Designing a minibinder against ribosomal protein uL18

The chemical problem at this site is a mixed surface: exposed aromatic and aliphatic side chains lie among many lysines and arginines, spread over a sheet and a neighbouring helix. A binder has to cover greasy patches while accommodating charged groups that are costly to take out of water. The target was large ribosomal subunit protein uL18 from Bacteria candidate phyla, possibly a single domain of it, and the binder was a helical miniprotein of 94 residues.

Target sequence: MQKKNKKSLNRTLRQARSRAKIFGTTERPRLSVFRSNKFTYVQLIDDSKGHTLAAASTKGEKGKKSDSAKKLGAAIAEKAKKLGVKAAVFNRSFYRYHGRVKAIAEAAREAGLKI

Starting binder: SEEEEERAMDRVQELVEKAMEAIFRKDPDKVERMLEKIVEVIGPAFLDEIKRLIVDARRVIAAYGDDEESPEFRQLPRKLMNLYERIVMSLAAQ

Folding the sequences together gives this model.
Amino acid sequence: MQKKNKKSLNRTLRQARSRAKIFGTTERPRLSVFRSNKFTYVQLIDDSKGHTLAAASTKGEKGKKSDSAKKLGAAIAEKAKKLGVKAAVFNRSFYRYHGRVKAIAEAAREAGLKI
Amino acid sequence: SEEEEERAMDRVQELVEKAMEAIFRKDPDKVERMLEKIVEVIGPAFLDEIKRLIVDARRVIAAYGDDEESPEFRQLPRKLMNLYERIVMSLAAQ
């Protein structure tokens, strides 16, 4: 009873929070992050059209992952600027707002993308 | 058990990483194999979406694999990441 009830409640809360936060539009696309041990890939997604507006990756980069993450955040913000996109909804998915994910978001903000 | 659920989440993450790598290596056979292994781990709940992604990966890599910047190629990383997010949410709810 208690464990099953706690799991069901937590699932409901996660679903509600996910739905409330994560939908990108042309004017404010969703900044999606995928990370692995080998590379990180970010996308600006227009969910209203099901299109990726811009993407960038650390594929082939060398050096510290945190340094590559900062470059990645700057790169995706630069691509957004070229598209006239001033703002995005940050989608950290299941990653904690820490490490590479935080570095990406902060670097994008520093480069002028409103998150 | 909780250990089995945690191992399933870890295994799915590993398989998604390998599928993503295979997309960028333009290896649709490996994309298919990794996605089929996801079905072995989590059962048939996402089978229809996985089958569609396998078909899309073959078509898109064949037609657009030489242009990773094209909107057509970019649909593959997008669709794979969307699938991964849904699977993880489903596993976490159990």

Every structure here, like every rise, fall or tie in binding, was computed rather than measured. Each mutant was made from and compared with the parent, meaning the best design up to that point. Residues belong to the binder unless marked as the target's.

1. R78Y, in helix 4, sent computed binding down. The arginine had lain against target I45 and H51 while hydrogen bonding to target T52 and the backbone of target G50. Tyrosine still covered that patch but made neither bond, the binder moved, and N82 lost its hydrogen bond to target R30. A ring with one hydroxyl probably could not replace the spread of donors on a guanidinium group.

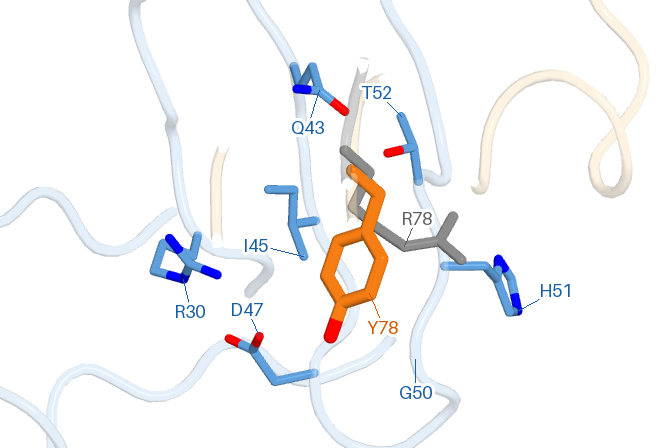
R78Y is shown with the old side chain in gray, the new one in orange and target residues, including I45, G50, H51 and T52, in blue. In every panel, a dashed line is a polar contact in that particular model; some don't hold up in repeat predictions, and the text doesn't count them.

2. With N82G, also in helix 4, computed binding went down. The asparagine had hydrogen bonded to target R30, and the mutant could not be placed reliably on the target. Losing that bond may have mattered, as may glycine's tendency to loosen a helix.

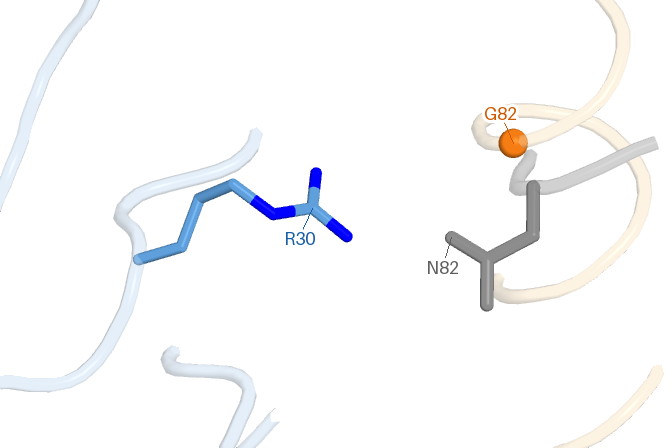
The N82G swap is shown beside target R30.

3. F24G, in helix 1, lowered computed binding. The phenylalanine had rested against target F39 and Y41, two aromatic residues on the sheet. No dependable model of the mutant complex emerged, so the cost of losing that aromatic contact is an inference from the parent.

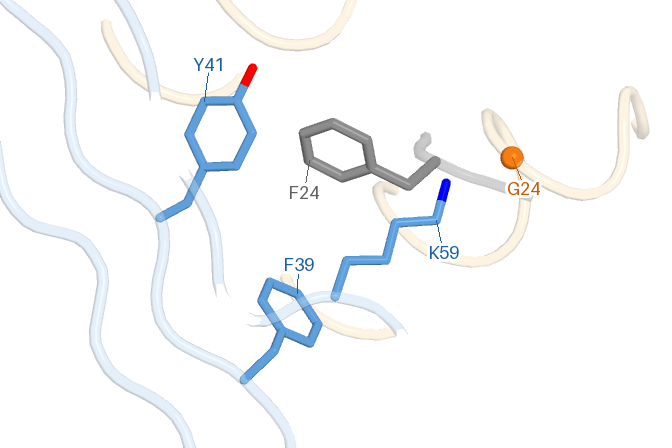
F24G appears with target F39, Y41 and K59.

4. V88M, in helix 4, raised computed binding, and this mutant became the parent. Valine had touched only target F94, whereas methionine kept that contact and also reached target L13. The longer, flexible side chain plausibly covered more nonpolar surface between the target's sheet and helix.

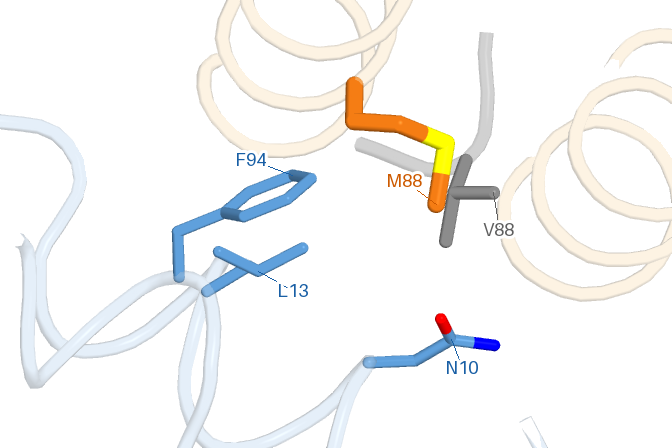
V88M is drawn among target N10, L13 and F94.

5. Q13F and E17N, made together in helix 1, drove computed binding far down. Q13 had only grazed target L9, while E17 had leaned on target F34. The mutant's placement was too uncertain to read new contacts from, and the loss cannot be assigned to either swap.

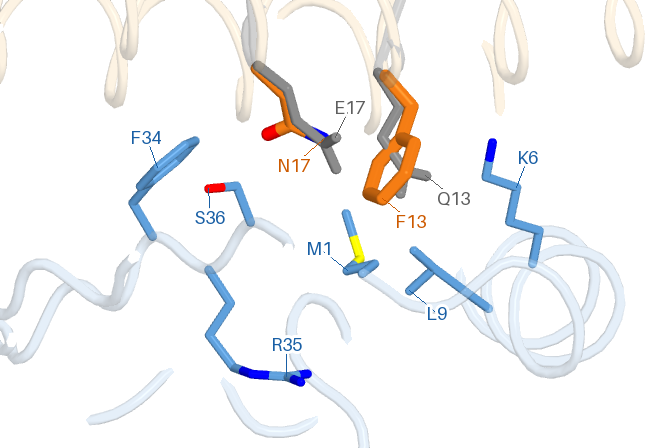
Q13F and E17N are laid onto the parent's pose, near target L9, F34, R35 and S36.

6. After R74K and E85D in helix 4, computed binding fell sharply. Lysine kept the arginine's contact with target T52 but not with target A55. Aspartate retained the salt bridge to target R30 and the contact with target F94, but lost the hydrogen bond to target Y95. The bond from R78 to target T52 also disappeared. Both swaps preserved charge, which suggests that reach or shape mattered at one or both positions.

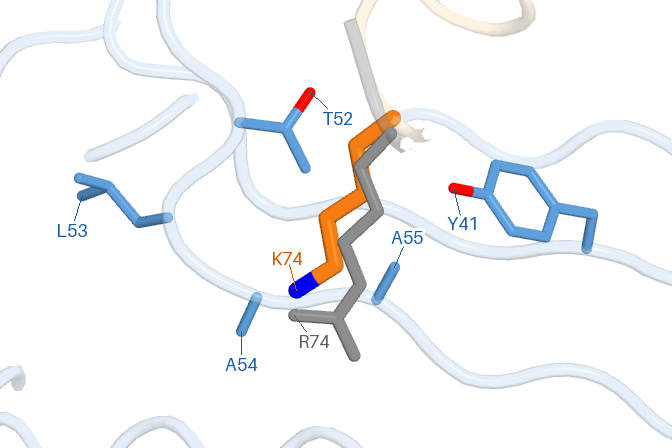
R74K is shown near target T52, L53, A54 and A55.

7. P77I, in helix 4, brought computed binding down. Both proline and isoleucine sat against target Y41, so the local contacts do not explain the result. Farther along the helix, E85 lost its hydrogen bond to target Y95, possibly reflecting a small change in how the helix was seated.

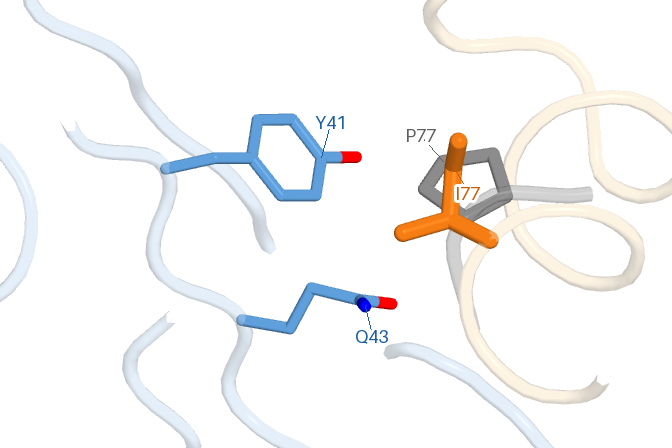
P77I appears beside target Y41 and Q43.

8. F24V, in helix 1, produced a large drop in computed binding. In this parent the ring touched target F39, Y41 and K59, and valine let go of target Y41. The binder settled differently, bringing M20 and E21 against target F39 while R78 lost its bond to target T52. A short, branched side chain apparently could not support the same fit.

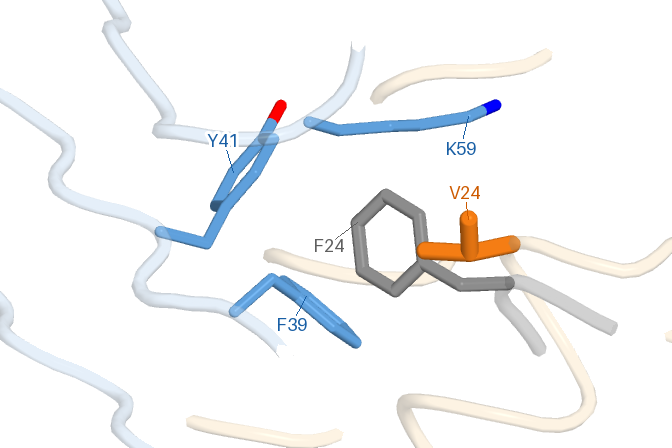
F24V is drawn with target F39, Y41 and K59.

9. M9H, in helix 1, left computed binding about level, and the parent was kept. Methionine had touched target N10, whereas histidine found no lasting partner. Elsewhere, E85 traded its hydrogen bond with target Y95 for one with target N91. The methionine's contact seems to have contributed little.

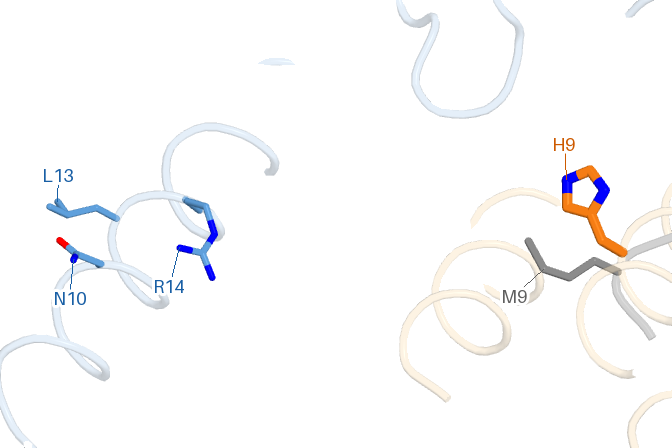
M9H is shown near target N10, L13 and R14.

10. With R86N in helix 4, computed binding went up, and the swap was carried forward alongside V88M. The arginine had made no consistent contact, but asparagine hydrogen bonded to target K21, and M89 came to rest against the same lysine. Removing a positive charge near a basic target helix may have helped too.

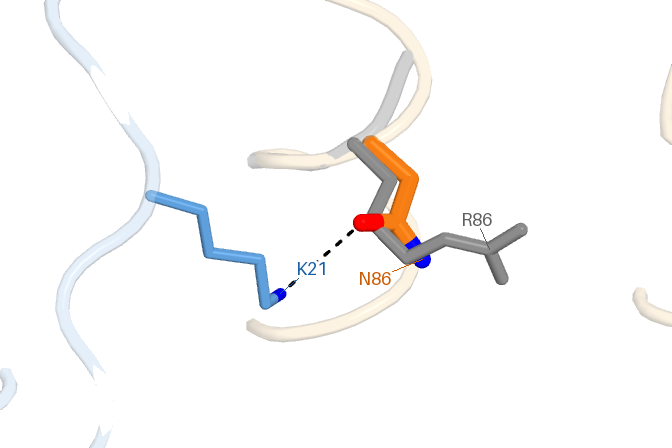
R86N appears next to target K21.

11. F24Y took computed binding a long way down. Tyrosine touched the same target residues, F39, Y41 and K59, although nearby E21 lost its hydrogen bond to target S36. The contacts hardly account for so large a loss. One possibility is that the added hydroxyl had too little room or no suitable partner.

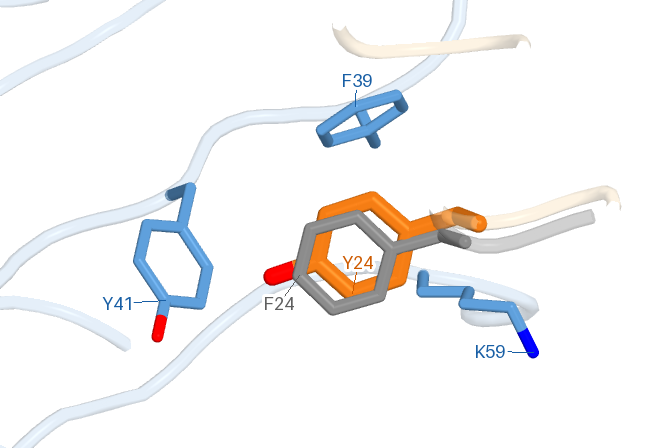
F24Y is shown against target F39, Y41 and K59.

12. The loop swaps E68A and E69F cut computed binding steeply. Alanine gave up a salt bridge to target K59. Phenylalanine, replacing a glutamate that had only brushed target K79, spread over target A55, A56 and S57. The new contacts may not have repaid the removal of two negative charges near lysines, though neither swap was tested alone.

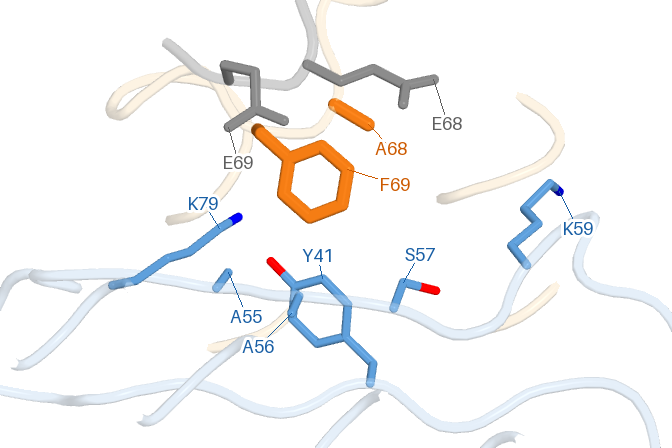
E68A and E69F are drawn with target A55, A56, S57, K59 and K79.

13. When E21K in helix 1 was paired with R74L in helix 4, computed binding went far down. E21 had formed a hydrogen bond to target S36 and a salt bridge to target K38, and lysine made neither. Leucine kept the contact with target T52, added one with target A55 and removed a positive charge near target K79. The charge reversal looks the likelier cause, but the pairing leaves that unproven.

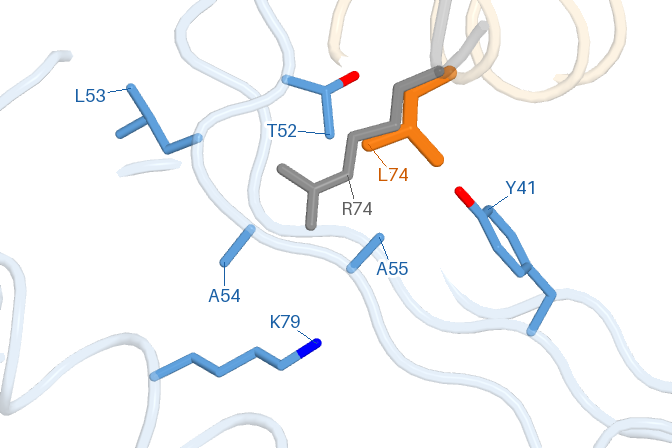
R74L is shown near target T52, A55 and K79.

14. E5L and R25D, both in helix 1, moved computed binding up, and both joined the parent. Leucine gave up a salt bridge to target R14 and only skimmed target L9. Aspartate made little contact with target K38, but it replaced an arginine whose charge had sat close to that lysine. The binder repositioned, with M9 meeting target T12 and E85 bonding to target S93. Relief of repulsion is a reasonable reading, although neither swap can be credited separately.

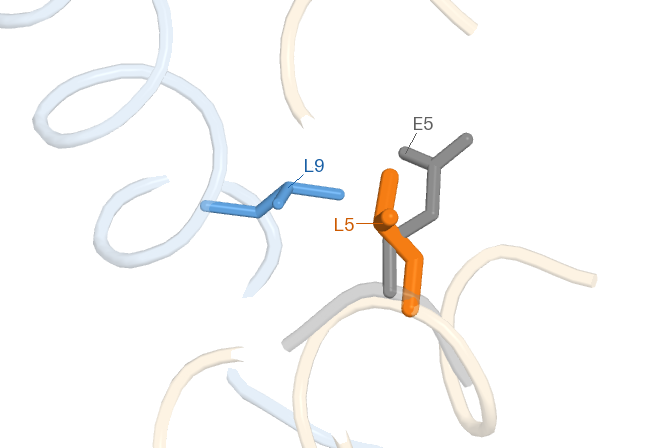
E5L appears near target L9, with the old binder laid onto the new pose.

15. For F24W in helix 1 plus M81G in helix 4, computed binding dropped. Tryptophan kept the contacts with target F39, Y41 and K59, and a backbone hydrogen bond to that lysine appeared. Glycine abandoned the methionine's contact with target F34. Uncovering that ring could explain the loss, but so could the bulkier tryptophan or a less stable helix.

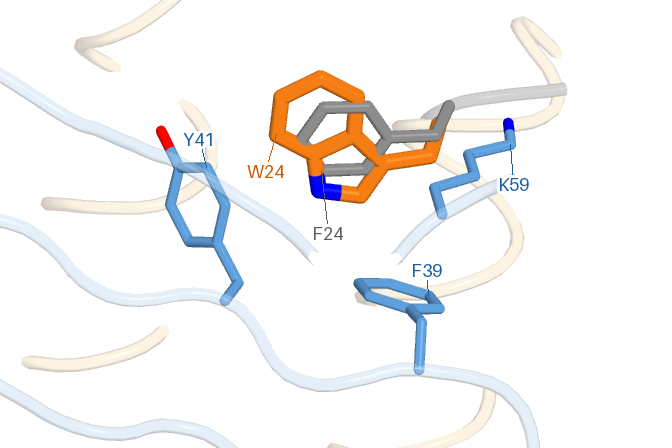
F24W is drawn beside target F39, Y41 and K59.

16. A92V, near the end of helix 4, made no appreciable difference to computed binding and was not kept. Alanine had touched target L13, and valine extended this to target A16 and R17, with a backbone hydrogen bond to the latter. However, Y84 and E85 both came away from target F94, so gains and losses may have cancelled.

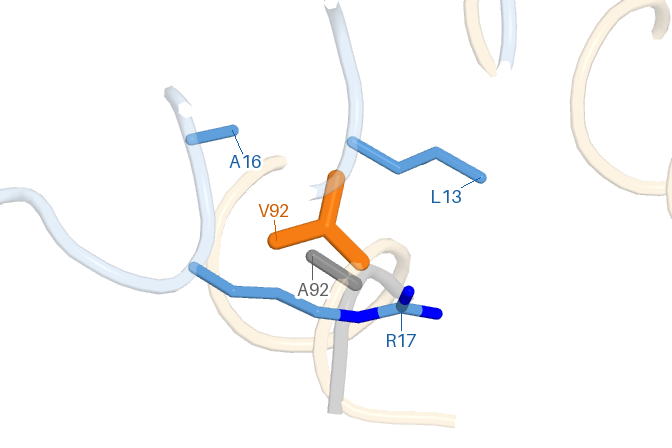
A92V is shown among target L13, A16 and R17.

17. F24V, repeated in the current parent, pushed computed binding far down. This time valine reached target F39, Y41 and K59 and gained a backbone hydrogen bond to the lysine. Across the interface, though, R78 lost its bond to target T52, and E85 lost its links to target R30 and S93. The R78 bond vanished in both valine mutants, suggesting that position 24 influenced how helix 4 met the target.

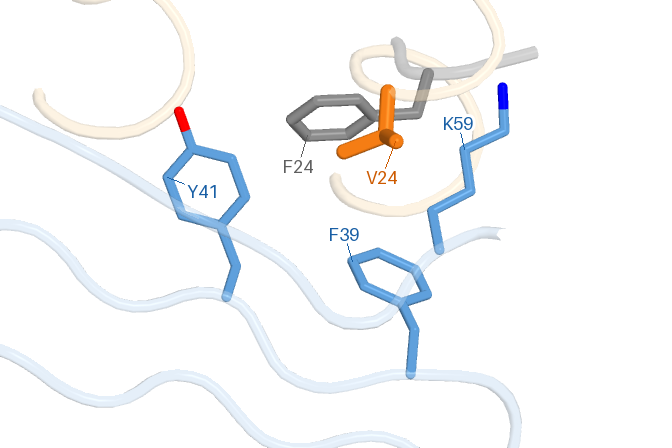
The F24V swap appears with target F39, Y41 and K59.

The best design overall was mutant 14, carrying E5L, R25D, R86N and V88M. Its computed binding was far above that of the starting binder, and its interface was predicted with confidence.

Final binder: SEEELERAMDRVQELVEKAMEAIFDKDPDKVERMLEKIVEVIGPAFLDEIKRLIVDARRVIAAYGDDEESPEFRQLPRKLMNLYENIMMSLAAQ

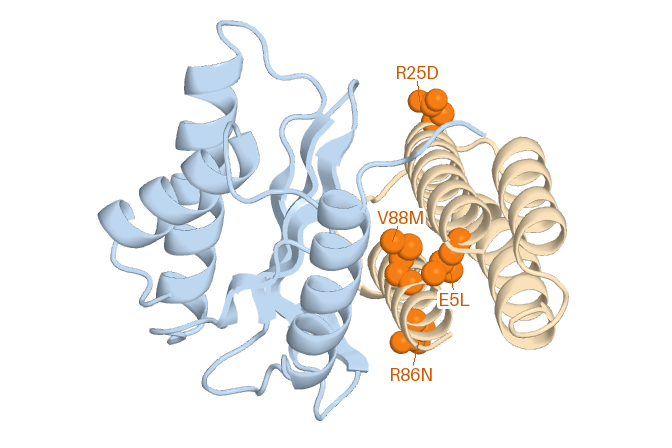
The whole final complex is shown with the target in pale blue, the binder in pale orange and the side chains that differ from the start as orange spheres.

Taken together, the predictions favored nonpolar cover for the target's exposed rings: F24 against target F39 and Y41, P77 against target Y41, M20 and M81 against target F34, and Y84 and M88 against target F94. Position 24 did best as phenylalanine, since glycine, valine and tyrosine each lowered computed binding, as did tryptophan in a double mutant. Methionine outperformed valine at position 88, while extra bulk at position 92 brought no net gain.

Around those patches, the predictions favored polar side chains with suitable reach and charge. These were arginine at 78 for target G50 and T52, glutamate at 85 for target R19, R30, N91 and S93, and asparagine at 82 and 86. They also favored acidic residues at 21 and 25 near target K38, and at 68 near target K59, although the evidence for all these acidic positions, 85 included, came from paired swaps. The changes to avoid, by these predictions, were positive charges beside the target's lysines, glycine in the contacting helices, and trading a hydrogen bond or salt bridge for bulk alone.